Biochemist: The target is a bacterial Exodeoxyribonuclease X-like C-terminal domain-containing protein: MSSNGSPVTGVIDENLVIIDFGKYEGKTVEQIAELDPVFYDRLASEKENGIFAIRRHRDKTFRLYLNPLSMMDH

The starting binder is an antibody Fv: VH: QVQLVQSGAEVKKPGASVKVSCKAFGYNFTSHVIHWVRQAPGQGLEWVGWIYPKSGNTRYAQKFQGRVTMTRDTSISTAYMELSRLRSDDTAVYYCARQDFIWPGTLDSWGQGTMVTVSS VL: DIQMTQSPSSVSASVGDRVTIACQASQYIDKFLNWYQQRPGKAPQLLIYKADILQSGVPSRFSGSGSGTDFTLTINSLQPEDFATYYCQQSDEEPLTFGGGTKLEIK

In silico complex, binder last:
Amino acid sequence: MSSNGSPVTGVIDENLVIIDFGKYEGKTVEQIAELDPVFYDRLASEKENGIFAIRRHRDKTFRLYLNPLSMMDH
Amino acid sequence: QVQLVQSGAEVKKPGASVKVSCKAFGYNFTSHVIHWVRQAPGQGLEWVGWIYPKSGNTRYAQKFQGRVTMTRDTSISTAYMELSRLRSDDTAVYYCARQDFIWPGTLDSWGQGTMVTVSS
Amino acid sequence: DIQMTQSPSSVSASVGDRVTIACQASQYIDKFLNWYQQRPGKAPQLLIYKADILQSGVPSRFSGSGSGTDFTLTINSLQPEDFATYYCQQSDEEPLTFGGGTKLEIK
Repeated sequence: MSSNGSPVTGVIDENLVIIDFGKYEGKTVEQIAELDPVFYDRLASEKENGIFAIRRHRDKTFRLYLNPLSMMDH
Repeated sequence: QVQLVQSGAEVKKPGASVKVSCKAFGYNFTSHVIHWVRQAPGQGLEWVGWIYPKSGNTRYAQKFQGRVTMTRDTSISTAYMELSRLRSDDTAVYYCARQDFIWPGTLDSWGQGTMVTVSS
Repeated sequence: DIQMTQSPSSVSASVGDRVTIACQASQYIDKFLNWYQQRPGKAPQLLIYKADILQSGVPSRFSGSGSGTDFTLTINSLQPEDFATYYCQQSDEEPLTFGGGTKLEIK
């Protein structure tokens, strides 16, 4: 079992991380896990490759965004 | 740069099976869902299903459930679609297509197509 | 399943003309609508996604519009290479479904 939280958001609660791109823009990572499990798995898989990054936002939430350098491969 | 290269044309008799291959180039094969779409001669486009190469998870259109199997071999960046119990109305060009990384259901790169002809 | 209705089924036009192609979804699909171009004997190619965003490399004479159920592809100043069949496709839910196509022919 993973003991360190989410495979997508790490120690940050998935309901606090809002995706900032794509079809699910504005949804939390928790919502994505329910709506599109395959897309969720892609987020988890690509996290280790540096494709996505999480940044703290002023409203005490977090944003999941695409790393600009990784976009050159897609 | 992104390129999907499919296996050659097939001629089959009713009741047989066909397996079409789709080899991916120019991107990380496991990062994108691969869809299969067919087009009967002179007709429009019909979605068959998809496979997610990392996990091997699949989804098939209800029409093909029980007759289609999608697989992949990640070591050679190749997806496969097998259609069984063929009948004449399965005659079509079969395309593989890569799903956009961001937009589910948006097919941003297509293979050249594989003609499958089913005749007695 | 979401049914996609394209009109017209064919259109005859001259180089330089402005052409519009309509696509209607049987239910609300937001802006999850793609357009593909298919030249004779070739695979489809993505032209427009999310109703109005041009795919990289697509000439600016192509534009898309619409939201909800009604969508339009517009080609301004038609060129010889634009004579092809055009398909809309919804990406809101599975199964993915395509319009019946619009064949654009030279007049």

Where do they meet?

Structural biologist: Every structure and outcome here is computed rather than measured. Numbering runs sequentially along each chain; H: and L: mark the binder's heavy and light chains, and target residues have no prefix. CDR-H1 and CDR-H2 face a helix bearing Val38, Asp41, Arg42, Ser45 and Glu46. CDR-H3 reaches from that helix to the loop around Lys23, which the light chain also meets. Each step modifies the incumbent, the best design so far.

Biochemist: H:Phe101 lies against Arg42, Glu46, Ile51 and His74, with a backbone hydrogen bond to Arg42. How does H:Phe101 to Tyr alter recognition?

Structural biologist: Predicted recognition worsens, and no reliable pose emerges. Tyrosine adds only a hydroxyl, which may be costly to bury here.

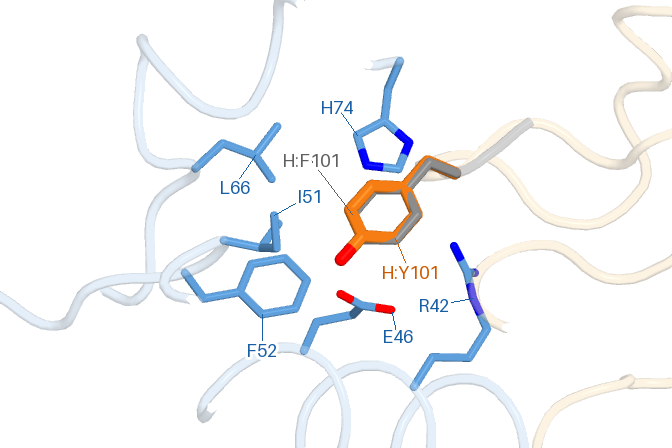
H:Phe101 to Tyr overlaid on the earlier pose, with the old side chain gray, the new one orange, and target residues including Arg42, Glu46 and Ile51 blue. Here and below, any dashes link polar atoms that lie close in one sampled model; the text goes by what most predictions agree on, which may be fewer bonds.

Biochemist: H:Ser31 hydrogen-bonds to Arg42 and Glu46, while H:Tyr52 rests on Val38, Asp41 and Arg42. Does H:Ser31 to Tyr with H:Tyr52 to Lys tend to improve or spoil binding?

Structural biologist: It tends to spoil predicted binding. The pose is uncertain, but trading a ring for a positive charge near Arg42 could contribute.

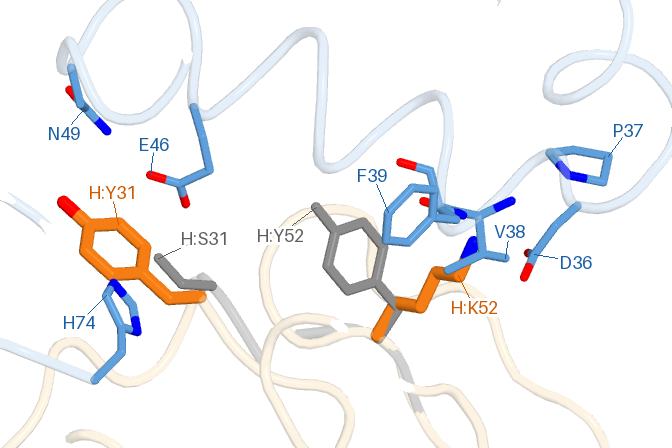
H:Ser31 to Tyr and H:Tyr52 to Lys overlaid on the earlier pose, with Val38, Phe39 and Glu46.

Biochemist: H:Pro104 sits against Lys23. Would H:Pro104 to Gln, together with H:Phe101 to Tyr beside Arg42, be preferred over the incumbent?

Structural biologist: No, the incumbent is predicted to bind better. The variant has no dependable pose, and since the tyrosine hurts alone, the proline's importance stays unclear.

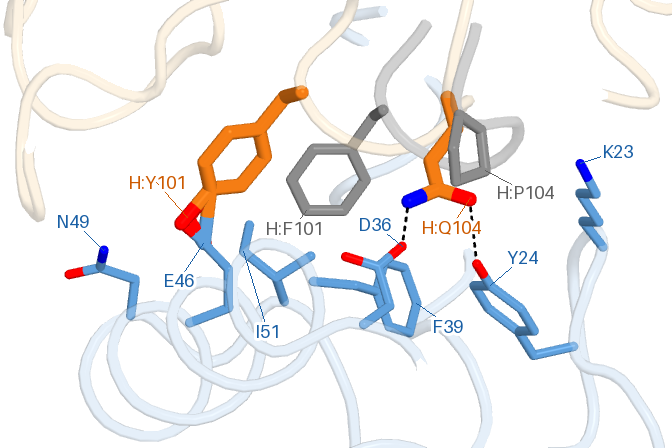
H:Phe101 to Tyr and H:Pro104 to Gln, with Lys23, Tyr24, Phe39 and Glu46.

Biochemist: H:Ser55 grazes Asp41, and H:Asp100 grazes Arg42. Good or bad for binding: H:Ser55 to Arg with H:Asp100 to Ser?

Structural biologist: Bad, by prediction, with no settled pose. Such faint contacts do not explain the loss.

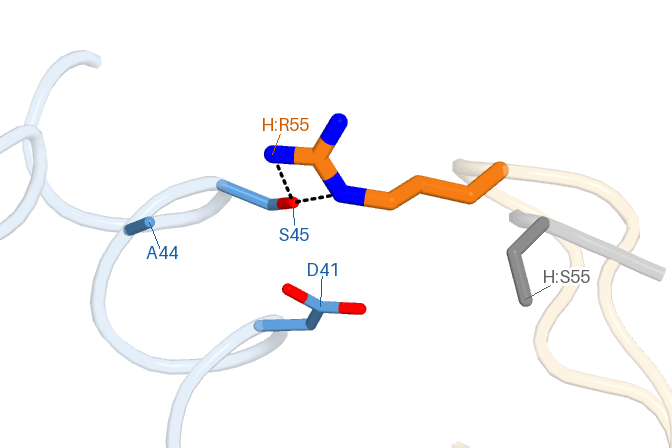
H:Ser55 to Arg, with Asp41, Ala44 and Ser45.

Biochemist: H:Trp103 covers Gly22 and Lys23, and L:Phe32 also touches Lys23. How does H:Trp103 to Glu with L:Phe32 to Trp alter recognition?

Structural biologist: Modelled recognition worsens, and the new contacts are uncertain. Lysine's long hydrocarbon stem may suit the original rings better, though either replacement could be responsible.

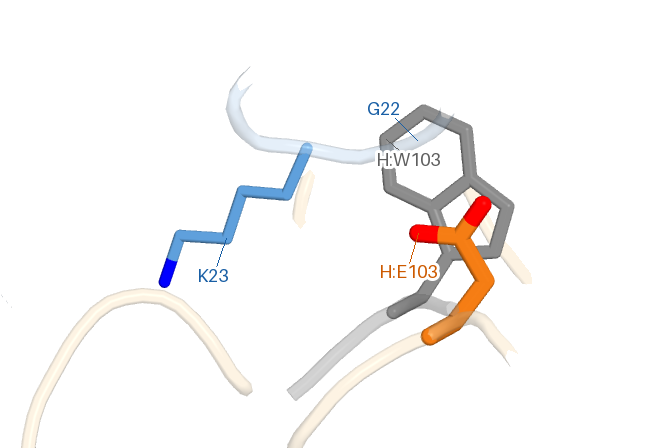
H:Trp103 to Glu, with Gly22 and Lys23.

Biochemist: L:Ser91 has a backbone hydrogen bond to Lys23, and H:Ser55 just reaches Asp41. Does L:Ser91 to Arg with H:Ser55 to Gly improve or spoil binding?

Structural biologist: It is expected to spoil it. No clear pose results; arginine might crowd or repel Lys23, or glycine might loosen CDR-H2.

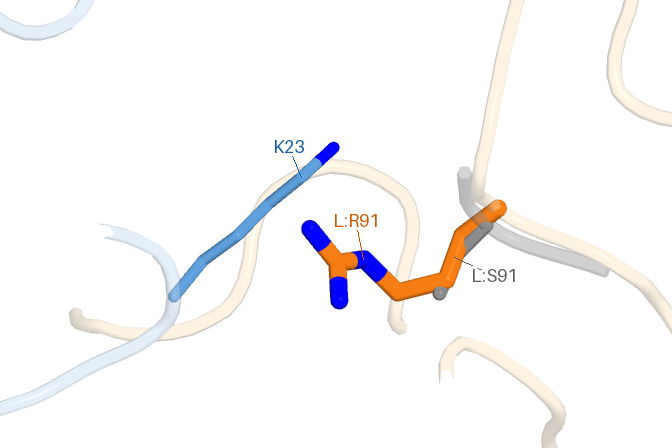
L:Ser91 to Arg overlaid on the earlier pose, with Lys23.

Biochemist: H:Lys54 leans on Ser45 and hydrogen-bonds to it. Would H:Lys54 to Asn be preferred?

Structural biologist: No, the incumbent binds better in the prediction, and the variant cannot be placed reliably. Lysine's reach and charge probably suit this helix, with acidic Asp41 nearby.

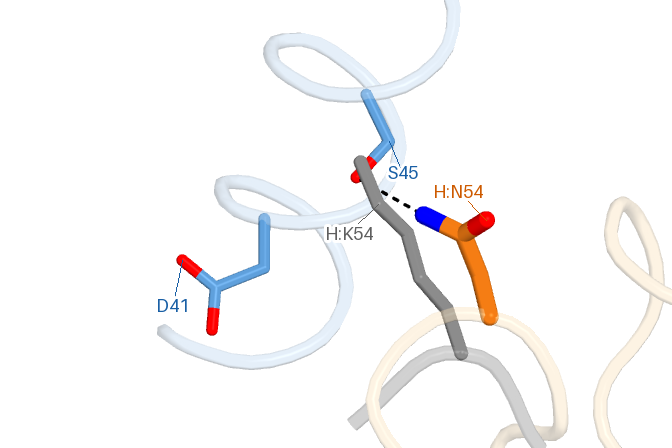
H:Lys54 to Asn, with Asp41 and Ser45.

Biochemist: Back to the rings against Lys23. Good or bad: H:Trp103 to Gln with L:Phe32 to Trp?

Structural biologist: Bad for computed binding, again without a trustworthy pose. Glutamine is neutral, so glutamate's charge is unlikely to be the whole problem. Both variants lose H:Trp103 and enlarge L:Phe32, leaving those effects entangled.

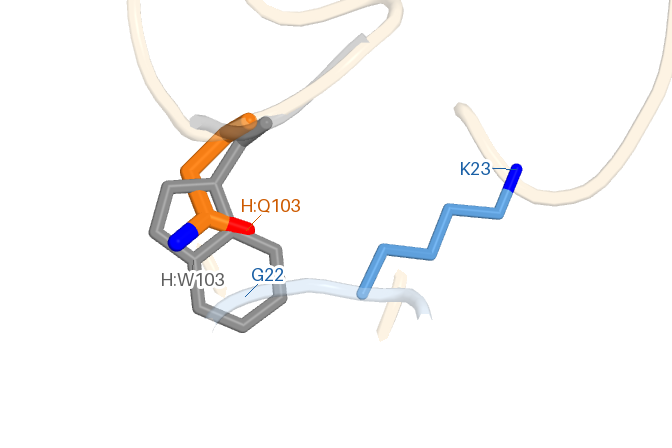
H:Trp103 to Gln, with Gly22 and Lys23.

Biochemist: How does L:Ser91 to Asn, at that backbone hydrogen bond to Lys23, alter recognition?

Structural biologist: Predicted recognition improves greatly, and this becomes the incumbent. L:Asn91 keeps the bond, and the gains appear elsewhere: H:Tyr52 hydrogen-bonds to Asp41, H:Lys54 forms a salt bridge with Asp41, and H:Ile102 makes a backbone-to-backbone hydrogen bond with Lys23. Asparagine may help seat the heavy-chain loops, since its own contact does not explain the gain.

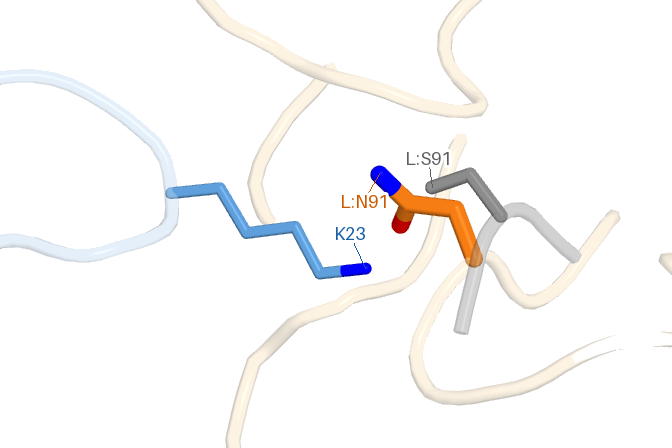
L:Ser91 to Asn, with Lys23.

Biochemist: H:Tyr52 and H:Lys54 now both hold Asp41, alongside their other helix contacts. Does H:Tyr52 to Asn with H:Lys54 to Asn improve or spoil binding?

Structural biologist: It spoils predicted binding severely, leaving the pose unresolved. Short, neutral amides presumably replace neither the ring's surface nor the salt bridge.

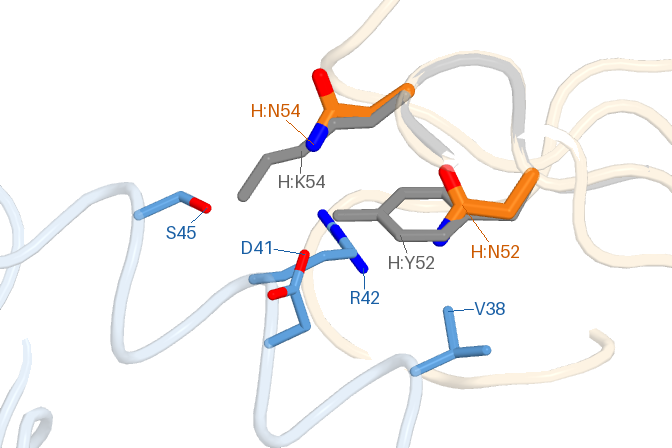
H:Tyr52 to Asn and H:Lys54 to Asn overlaid on the earlier pose, with Val38, Asp41, Arg42 and Ser45.

Biochemist: Would H:Tyr52 to Gln alone be preferred, where the ring meets Val38, Asp41 and Arg42?

Structural biologist: No, the incumbent is expected to bind far better. The variant finds no convincing pose. Glutamine can still hydrogen-bond, which suggests that tyrosine's shape and packing matter.

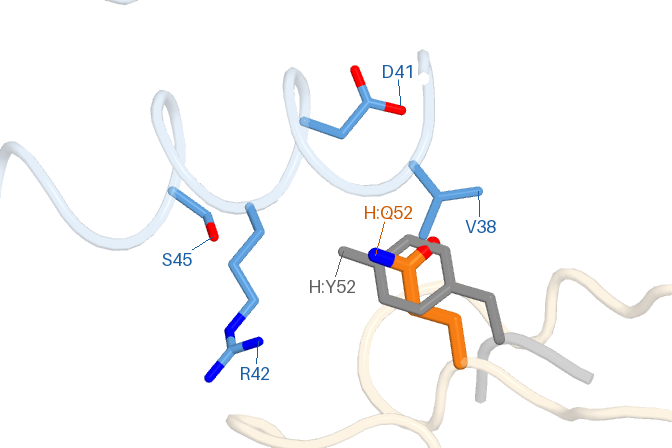
H:Tyr52 to Gln, with Val38, Asp41, Arg42 and Ser45.

Biochemist: H:Asp100 brushes Arg42, and L:Phe32 flanks Lys23. Good or bad: H:Asp100 to Ser with L:Phe32 to Ala?

Structural biologist: Very bad, as modelled, and the pose is uncertain. Alanine may leave Lys23 uncovered, but H:Asp100 to Ser also appears in an earlier losing pair, so either could matter.

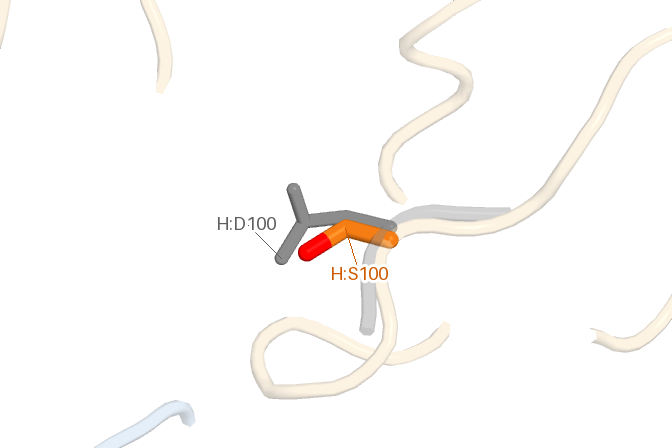
H:Asp100 to Ser, with no target residue near enough to draw.

Biochemist: H:Lys54 pairs with Asp41 and hydrogen-bonds to Ser45, while H:Gln99 skims Arg42. How does H:Lys54 to Thr with H:Gln99 to Phe alter recognition?

Structural biologist: Computed recognition worsens sharply, with no firm pose. Losing lysine's reach and charge would fit the other replacements there, though the bulky phenylalanine could also disturb CDR-H3.

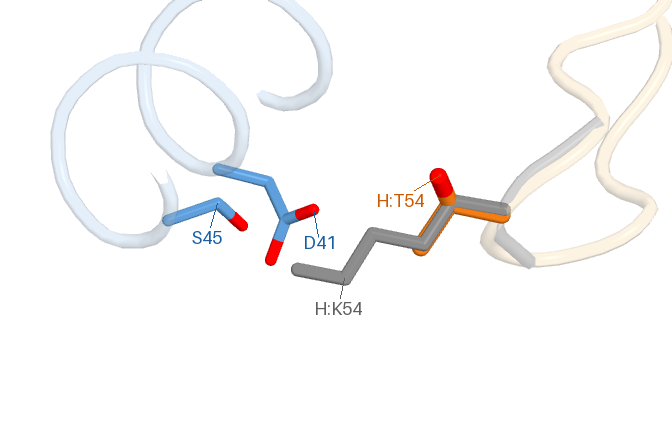
H:Lys54 to Thr overlaid on the earlier pose, with Asp41 and Ser45.

Biochemist: H:Asn28 has no lasting target contact, and H:Ser31 bonds to Arg42 and Glu46. Does H:Asn28 to Thr with H:Ser31 to Lys tend to improve or spoil binding?

Structural biologist: It tends to improve predicted binding, and both are carried forward. H:Lys31 keeps the backbone bond to Arg42, lies along that residue and forms a salt bridge with Glu46. H:Phe101 gains Phe39 but loses Glu46, H:Tyr52 leaves Arg42, and H:Lys54 loses its Ser45 bond. The salt bridge plausibly outweighs the like charge of Arg42. H:Thr28 still makes no steady contact, but an indirect contribution remains possible.

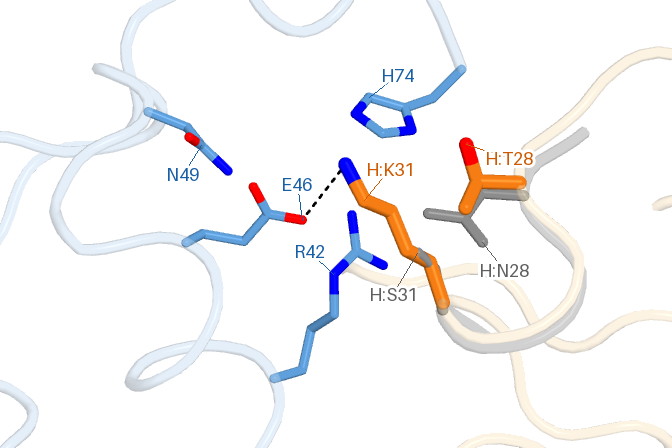
H:Ser31 to Lys and H:Asn28 to Thr, with Arg42, Glu46, Asn49 and His74.

Biochemist: H:Phe101 now rests on Phe39 and Arg42, while H:Asn57 makes no consistent contact. Would H:Phe101 to Trp with H:Asn57 to Leu be preferred?

Structural biologist: Yes, it is predicted to bind better and becomes the incumbent. H:Trp101 keeps those neighbours and reaches Phe21, Leu43 and Leu66, whereas H:Leu57 only grazes Val38. The indole probably fills a hydrophobic pocket that suits tyrosine's hydroxyl poorly, although neither replacement is tested alone.

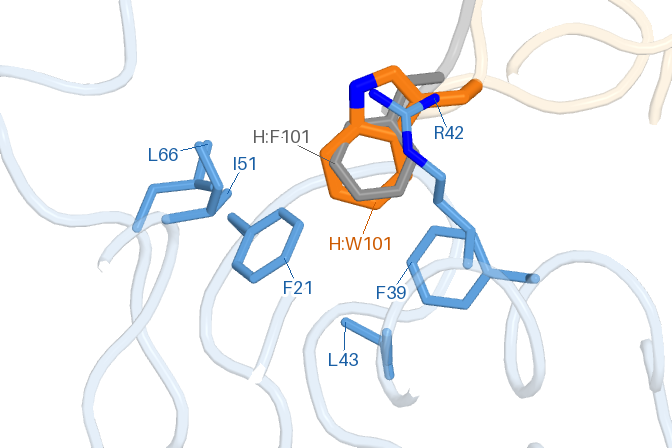
H:Phe101 to Trp, with Phe21, Phe39, Arg42, Leu43 and Leu66.

Biochemist: L:Lys50 just reaches Glu25, and L:Asp92 now only brushes Lys23. Good or bad: L:Lys50 to Gln with L:Asp92 to Glu?

Structural biologist: Neither; predicted binding is about the same, so the incumbent stays. L:Glu92 makes a backbone hydrogen bond to Lys23, while L:Gln50 has no stable contact. These changes may be minor or may cancel.

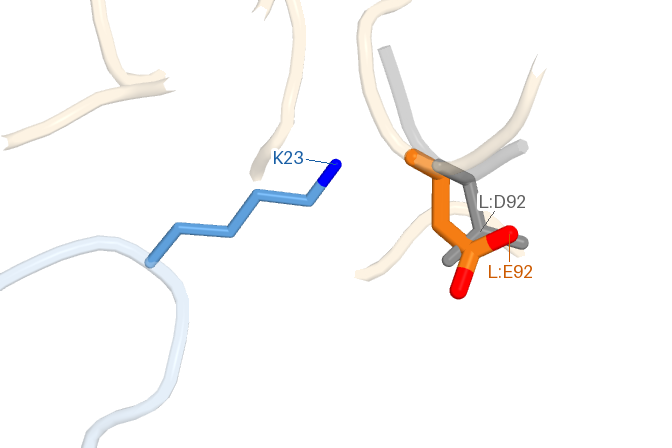
L:Asp92 to Glu, with Lys23.

Biochemist: H:Tyr52 touches Val38 and hydrogen-bonds to Asp41, and H:Pro104 sits against Lys23 and Tyr24. How does H:Tyr52 to Asp with H:Pro104 to Tyr alter recognition?

Structural biologist: Predicted recognition worsens greatly, and the incumbent stays. The pose shifts: H:Asp52 forms a salt bridge with Arg42, and H:Tyr104 lies on Gly22. Hydrogen bonds appear elsewhere, but H:Trp101 loses Phe21 and H:Lys31 no longer lies along Arg42. The new polar contacts apparently cannot repay the lost packing.

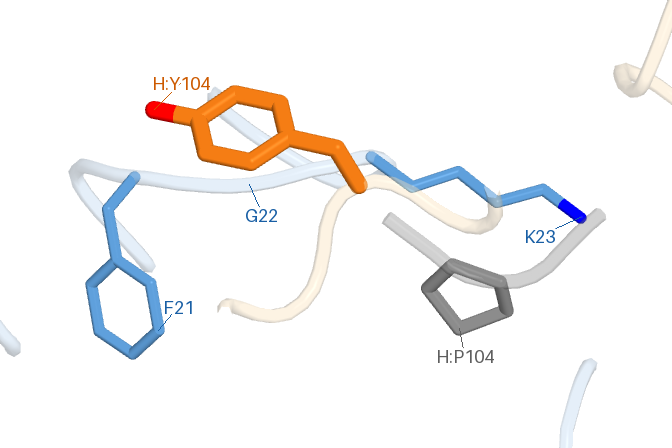
H:Pro104 to Tyr, with the old binder overlaid on the new pose beside Phe21, Gly22 and Lys23.

Biochemist: Which design is best overall?

Structural biologist: The one carrying L:Asn91, H:Thr28, H:Lys31, H:Leu57 and H:Trp101, predicted to bind far better than the start: VH: QVQLVQSGAEVKKPGASVKVSCKAFGYTFTKHVIHWVRQAPGQGLEWVGWIYPKSGLTRYAQKFQGRVTMTRDTSISTAYMELSRLRSDDTAVYYCARQDWIWPGTLDSWGQGTMVTVSS VL: DIQMTQSPSSVSASVGDRVTIACQASQYIDKFLNWYQQRPGKAPQLLIYKADILQSGVPSRFSGSGSGTDFTLTINSLQPEDFATYYCQQNDEEPLTFGGGTKLEIK

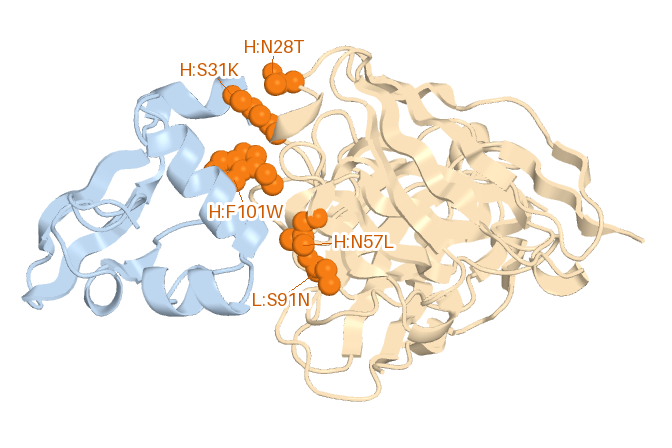
The whole final complex, with the target pale blue, the binder pale orange and side chains that differ from the start as orange spheres.

Biochemist: What does this target want from a binder?

Structural biologist: Along the helix, the predictions favor long positive side chains facing the acids, H:Lys31 at Glu46 and H:Lys54 at Asp41, with aromatic H:Trp50 and H:Tyr52 over Val38. Between helix and loop, they favor a design with a large ring, H:Trp101, against Phe21, Phe39, Leu43 and Leu66.

Around Lys23, they favor packing from H:Trp103, H:Pro104 and L:Phe32, plus backbone hydrogen bonds involving H:Ile102 and L:Asn91. That small, neutral amide is the only gain traceable to a single replacement.

They disfavor exchanging H:Tyr52 for a nonaromatic polar residue, shortening H:Lys54, or putting tyrosine at H:101. On the weaker evidence of paired replacements, they also argue against arginine at L:91, serine at H:100, and altering the rings around Lys23.